# Substitutions in a nanobody modelled against a putative Se/S carrier protein-like domain

Target, a putative Se/S carrier protein-like domain-containing protein from a Clostridiales bacterium (possibly one domain of it): MKNNLILLRSITYAYKARDYLSRRGINVSVMRTPAAFTKCGCGYSIRVRQDAELVAEMLERIGIKVVGIERVD

Starting nanobody: QVQLQESGGGLVQPGGSLRLSCIASGRIEDNWLVGWFRQVPGKERTFVSGIGWIDGDEYYVNSVKGRFTISRDRAKNTVYLQMNSLKPEDTAVYYCAAIDLGLNIKYWGQGTQVTVSS

The site comprises target helix residues R23, R24, E53, L54, V55, E57, M58 and R61, loop residues G25, I26, Q50 and D51, and strand residue R71. Initially, the binder's CDR3 covers target R24, I26, Q50, L54 and M58, its CDR2 meets target E57, M58 and R61, and its framework adds packing and salt bridges. Numbering is sequential along each chain, rather than by an antibody scheme.

All structures and substitution effects are computed predictions, not measurements. Each round modifies the working design, the best so far, and is compared with it.

## Round 1: L103->D

L103->D in CDR3 is predicted to impair binding severely. The binder's leucine lies against target I26, Q50, L54 and M58, whereas the aspartate variant cannot be placed reliably. Burying a charge in this largely hydrophobic patch is probably costly, and leucine stays.

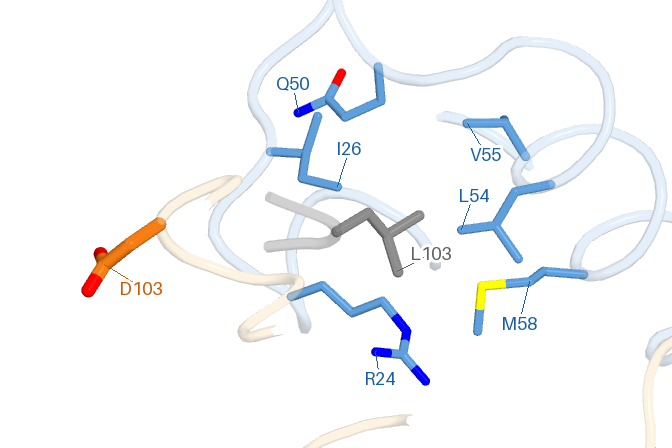
L103->D (old side chain gray, new orange) overlaid on the earlier pose, with target I26, L54 and M58 among the blue residues. Each close-up shows one of several predicted models, with close polar atoms joined by dashes; the description keeps to bonds found in a majority of the models.

## Round 2: I54->V/G102->R

With I54->V/G102->R, the modelled interface improves. Binder position 54, in CDR2, makes no consistent contact before or after. In CDR3, R102 keeps glycine's backbone hydrogen bond to target Q50 and adds packing against target G25 and I26, while binder F47 reaches target E53. Arginine's added surface is a plausible cause, although it is not isolated. Both substitutions enter the working design.

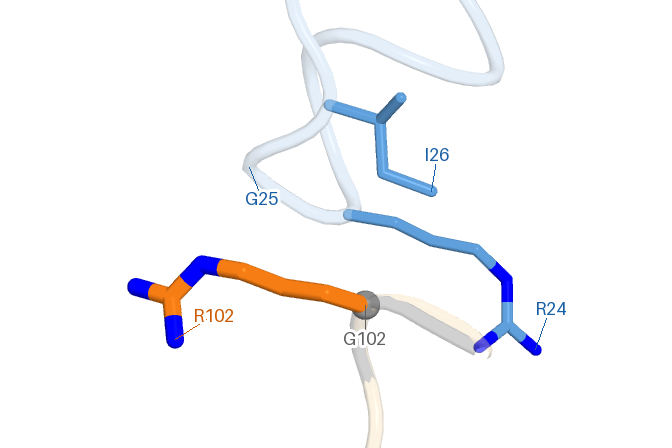
G102->R beside target R24, G25 and I26.

## Round 3: D57->Q/Y59->R

The CDR2 pair D57->Q/Y59->R is strongly disfavored by the calculation and is discarded. Binder D57 forms a salt bridge with target R61, and binder Y59 rests on target E57, M58 and R61; the variant has no dependable placement. Removing an acid while adding a base near the target's arginine may be responsible.

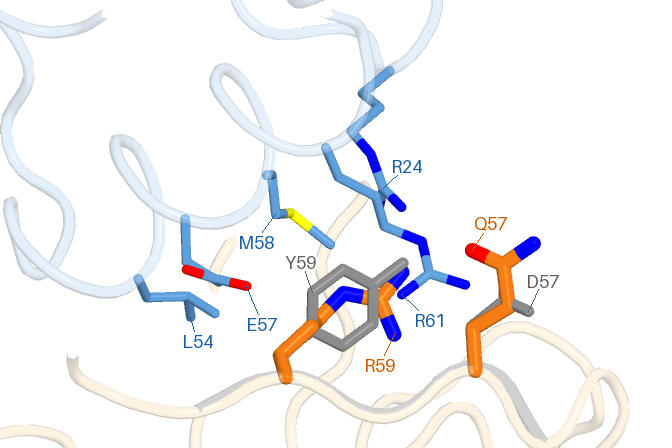
D57->Q/Y59->R overlaid on the earlier pose, near target E57, M58 and R61.

## Round 4: I99->P

Predicted binding is much weaker with I99->P in CDR3. Binder I99 touches target L54, and with proline the docking becomes uncertain. Proline could both sacrifice this hydrophobic contact and distort the start of the loop. Isoleucine is retained.

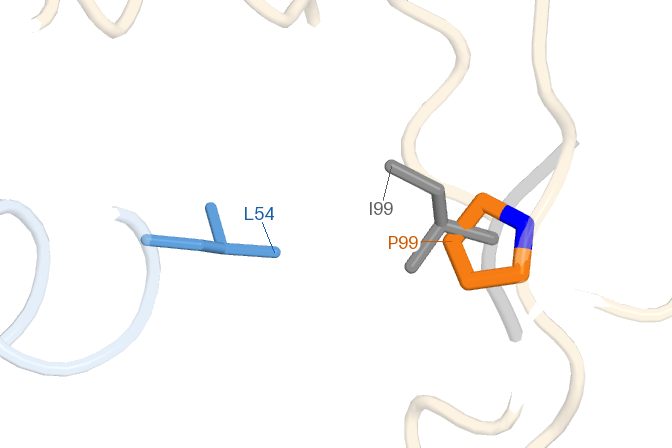
I99->P overlaid on the earlier pose, beside target L54.

## Round 5: D57->A/L103->F

The modelled interface deteriorates with D57->A/L103->F. Binder A57 loses the salt bridge and only grazes target R61. Binder F103 keeps leucine's partners and adds target Y20, L21 and R24, while binder F47 gains target E57. The lost contact with R61 may outweigh these gains, or the ring may fit poorly. Neither substitution is kept.

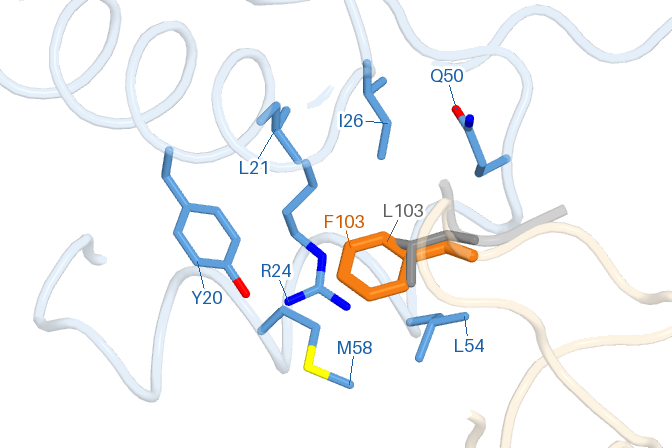
L103->F among target Y20, L21, R24, I26, L54 and M58.

## Round 6: L101->F

L101->F in CDR3 is predicted to improve binding and joins the working design. In the preceding model, binder L101 offers only a backbone hydrogen bond to target R24. Phenylalanine preserves it and also lies against that arginine, although binder R102 loses target I26. A flat aromatic ring probably suits arginine's long chain and planar, charged tip.

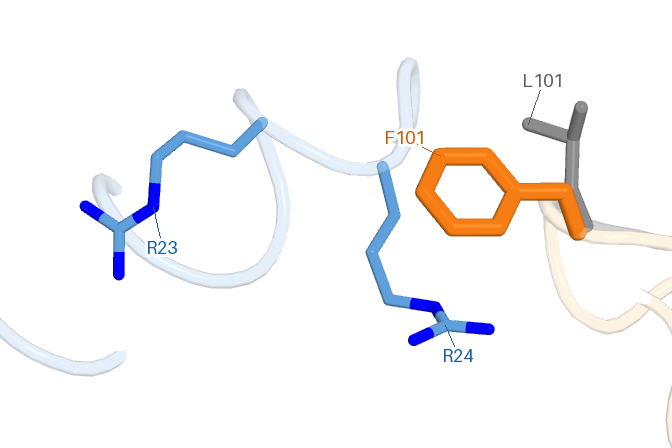
L101->F beside target R23 and R24.

## Round 7: F101->W/L103->S

F101->W/L103->S makes predicted binding far weaker and is dropped. Binder F101 engages target R24 and binder L103 covers the hydrophobic patch, but the variant yields no trustworthy arrangement. Small, polar serine probably leaves the patch unfilled, so the result says little about tryptophan alone.

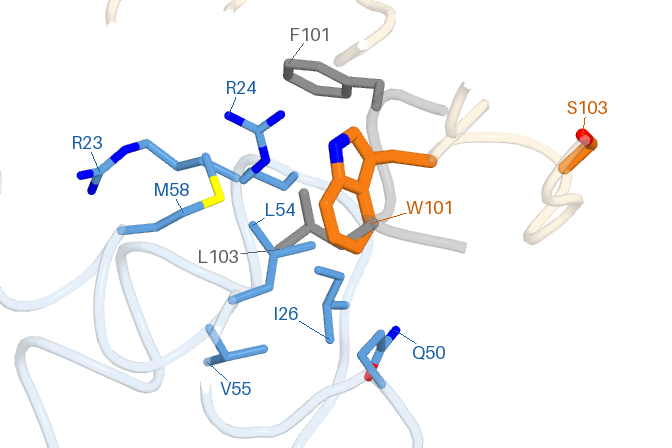
F101->W/L103->S overlaid on the earlier pose, near target R24, I26, L54 and M58.

## Round 8: Y59->F/R102->H

The calculation disfavors Y59->F/R102->H, and the working design stands. Without the hydroxyl, binder F59 keeps target M58 and R61 but loses target E57. Binder H102 retains the backbone bond to target Q50 and trades packing against target G25 for a hydrogen bond to the target R24 backbone. Binder L103 also reaches target R24. Either loss could outweigh the new contacts.

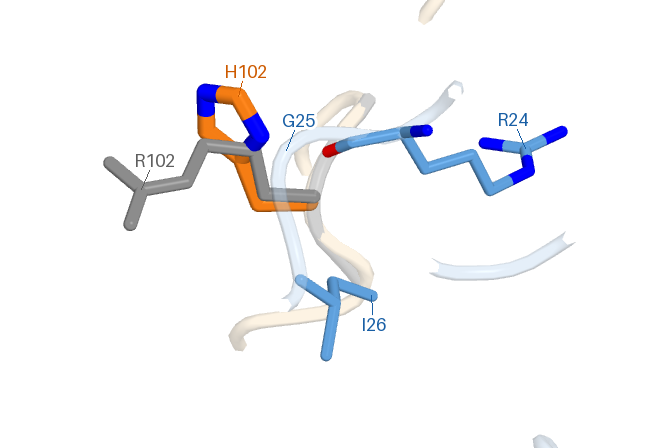
R102->H beside target R24, G25 and I26.

## Round 9: I99->V/L103->R

With I99->V/L103->R, the modelled interface deteriorates sharply, and both are rejected. Binder V99 leaves target L54 and merely brushes target D51, while binder R103 abandons the hydrophobic patch. The nanobody shifts: its F101 moves onto target I26 and L54, and its K106 pairs with target D51, but framework contacts with target D51 and E53 are lost. The patch again appears to resist a charge.

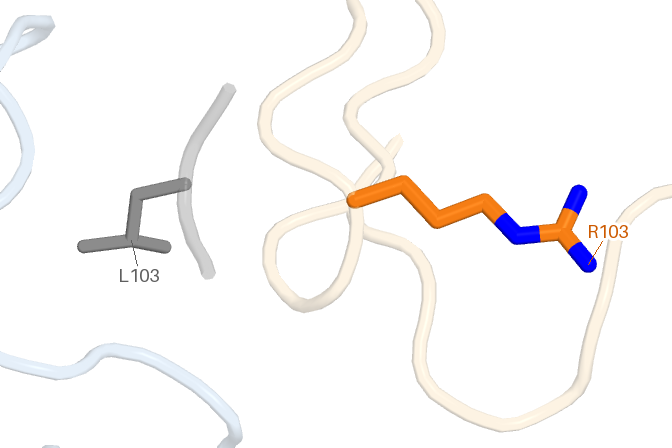
L103->R, with the old binder overlaid on the new pose and no target residue near enough to draw.

## Round 10: D57->Y/I105->V

D57->Y/I105->V is favored by the calculation, and both are carried forward. Binder Y57 still lies against target R61, while binder D55 takes over the salt bridge and binder Y59 gains a hydrogen bond to the same arginine. Binder position 105, in CDR3, stays without a persistent contact. Binder F47 exchanges packing against target E53 for D51, and binder L103 loses target L54. The fuller enclosure of R61 is a likely explanation, though the substitutions are not separated.

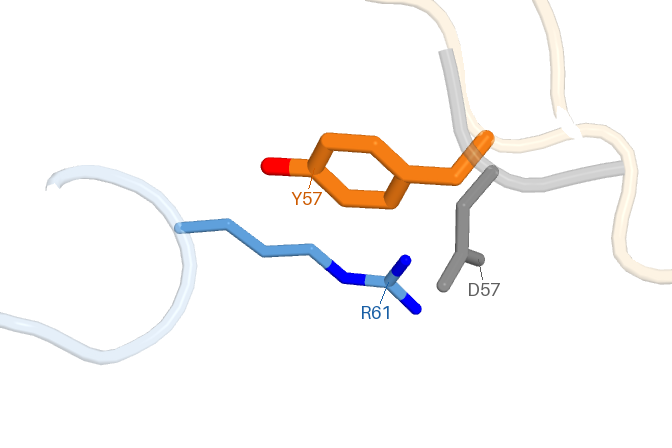
D57->Y beside target R61.

## Round 11: R102->K

R102->K leaves predicted binding essentially unchanged, so arginine remains. Binder K102 preserves the packing against target G25 and the backbone bond to target Q50. It lacks the hydrogen bond that arginine now makes to the target G25 backbone, which therefore seems dispensable.

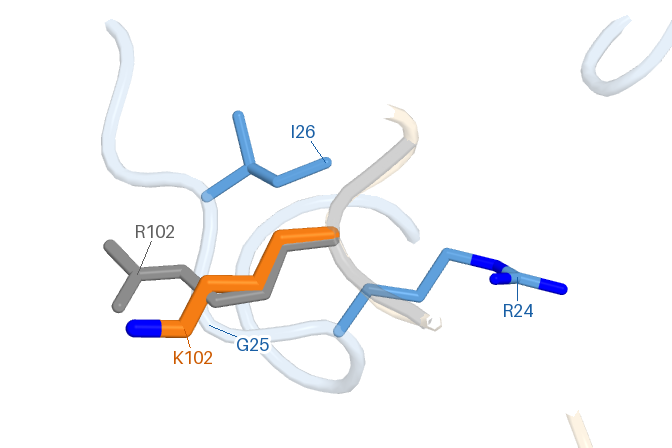
R102->K beside target R24, G25 and I26.

## Round 12: D55->K/F101->L

D55->K/F101->L is predicted to impair binding greatly and is not adopted. In CDR2, lysine removes the salt bridge to target R61 and finds no lasting partner. Binder L101 keeps its backbone bond to target R24 but loses the packing, undoing round 6. Both target arginines thus lose side-chain partners, and a new backbone bond from binder E58 to target R61 apparently cannot compensate.

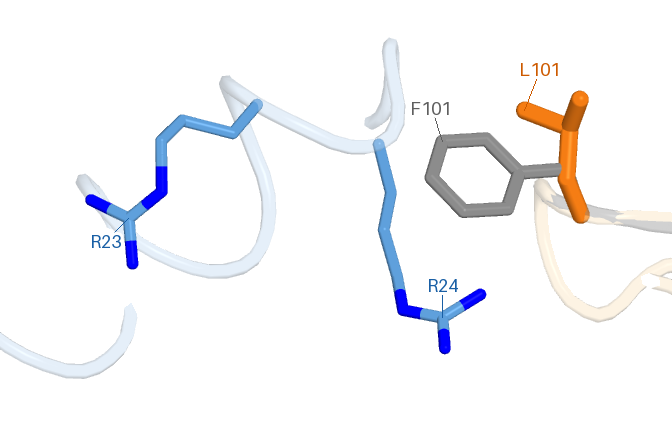
F101->L beside target R23 and R24.

## Round 13: Y59->P/I99->S

The calculation heavily disfavors Y59->P/I99->S, which is set aside. The substitutions remove the binder tyrosine spanning target E57, M58 and R61 and the binder isoleucine touching target L54. No reliable complex emerges. Lost packing at either position, or backbone strain from proline, could account for this.

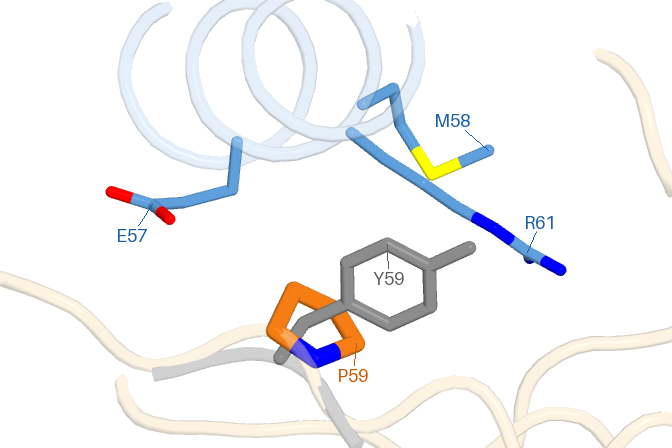
Y59->P overlaid on the earlier pose, near target E57, M58 and R61.

## Round 14: R102->I

Predicted binding is weaker with R102->I, and arginine is kept. Binder I102 touches target G25 and I26 and retains the backbone bond to target Q50, while binder L103 regains target L54. The hydrogen bond to the target G25 backbone disappears, as does one between binder N104 and target Q50. Since lysine also lacks the former, a long, flexible, charged side chain may simply suit this loop better than a branched hydrophobic one.

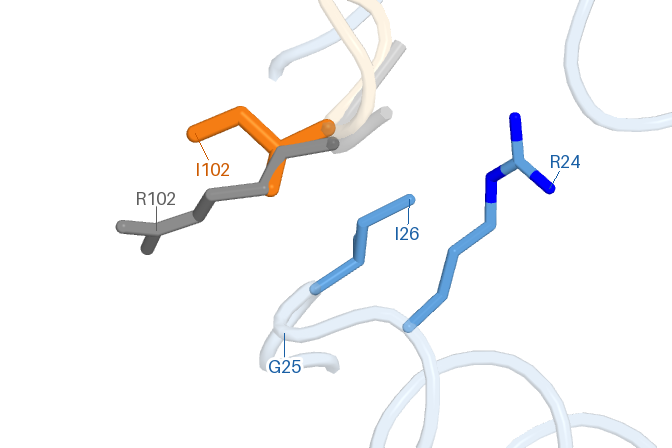
R102->I beside target R24, G25 and I26.

## Round 15: Y59->L/F101->E

The modelled interface deteriorates under Y59->L/F101->E, so neither is retained. Binder L59 still touches target E57 and M58 but loses both packing and hydrogen bonding with target R61. Binder E101 keeps only the backbone bond to target R24 and forms no salt bridge. Both arginines lose an aromatic neighbor, which may explain the decline.

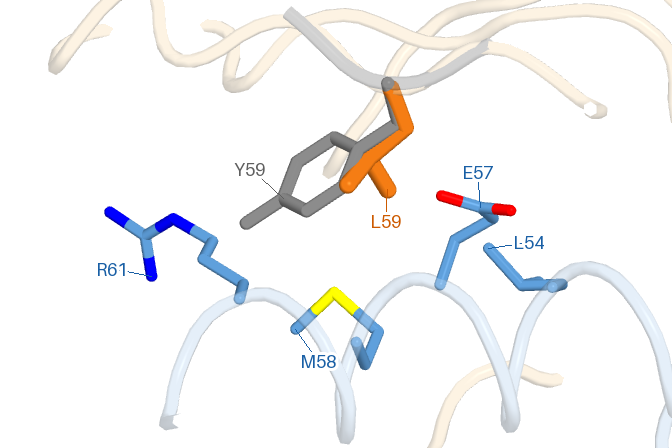
Y59->L near target L54, E57, M58 and R61.

## Round 16: D55->W/F101->D

D55->W/F101->D weakens predicted binding markedly and is discarded. Binder W55 gives up the salt bridge to target R61 without a stable replacement, and binder D101 scarcely reaches target R24, losing even the backbone bond. Binder F47 packing against target D51 also goes, as do hydrogen bonds from binder Y59 and N104. Binder E58 gains a backbone bond to target R61, but the interface appears broadly loosened.

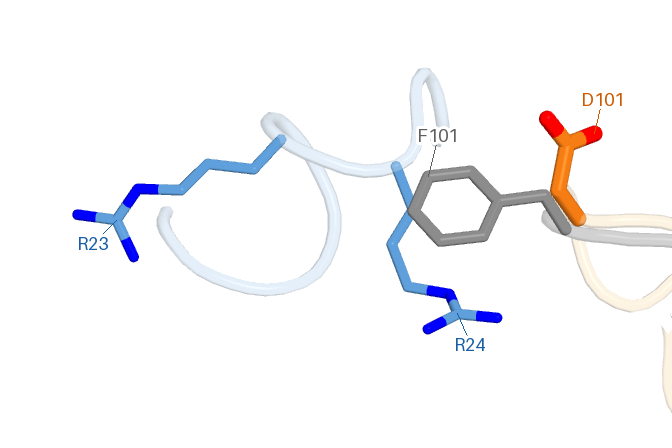
F101->D beside target R23 and R24.

## Round 17: Y57->S/Y59->W

Y57->S/Y59->W is predicted to impair binding and is not kept. Binder S57 makes only glancing contact with target R61. Binder W59 extends tyrosine's packing to target L54 but lacks its hydrogen bond to target R61, and the binder D55 salt bridge breaks. Binder E58 gains a backbone bond to target R61 and binder L103 regains target L54, yet dismantling the side-chain cluster around R61 seems to cost more.

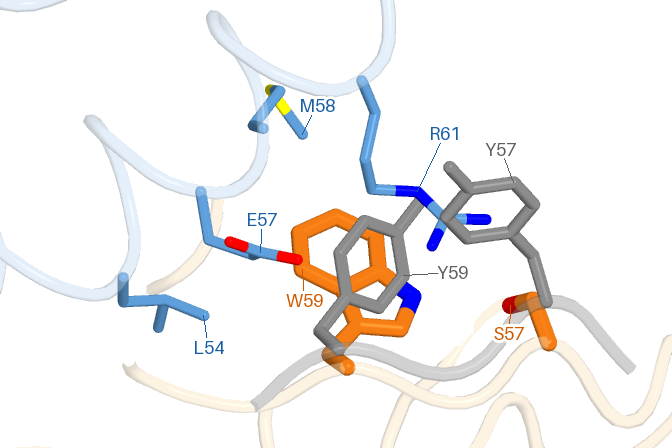
Y57->S/Y59->W near target L54, E57, M58 and R61.

## The final design

The best design overall is that of round 10, carrying I54->V/D57->Y/L101->F/G102->R/I105->V. Its interface is modelled with confidence, and its predicted binding is much stronger than that of the starting nanobody.

Final sequence: QVQLQESGGGLVQPGGSLRLSCIASGRIEDNWLVGWFRQVPGKERTFVSGIGWVDGYEYYVNSVKGRFTISRDRAKNTVYLQMNSLKPEDTAVYYCAAIDFRLNVKYWGQGTQVTVSS

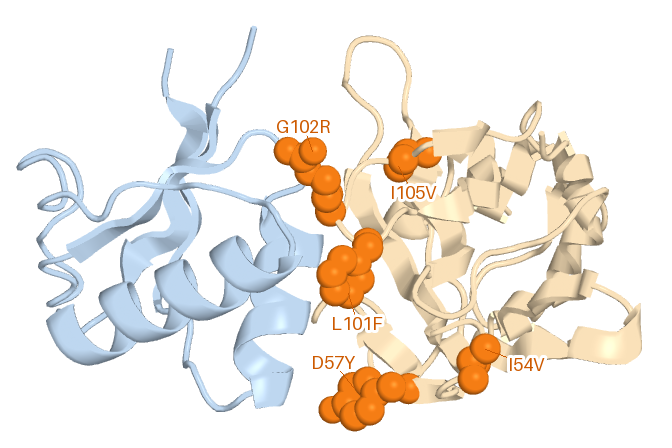
The final complex, with the target pale blue, the binder pale orange and side chains that differ from the start as orange spheres.

## What the predictions favor at this site

The predictions favor hydrophobic binder residues over target I26, L54 and M58, namely L103 and I99. Every variant with a charged or polar residue at 103 fares far worse, as does proline at 99.

The target's arginines appear to prefer aromatic partners. Target R24 is best served by binder F101, and variants with an acid there are disfavored. Target R61 is best served by binder Y57 and Y59 together with acidic D55, although evidence for these positions comes from paired substitutions. Beside target G25, binder position 102 accepts arginine or lysine about equally, and isoleucine less well.

Framework contacts, never substituted here, complete the interface: binder F37, F47 and V61 meet target D51, E53 and L54, while binder E44 and K65 pair with target R71 and E57. The calculations argue against burying charge in the hydrophobic patch, placing positive residues near target R61, and assuming that a larger side chain with more contacts will improve a design.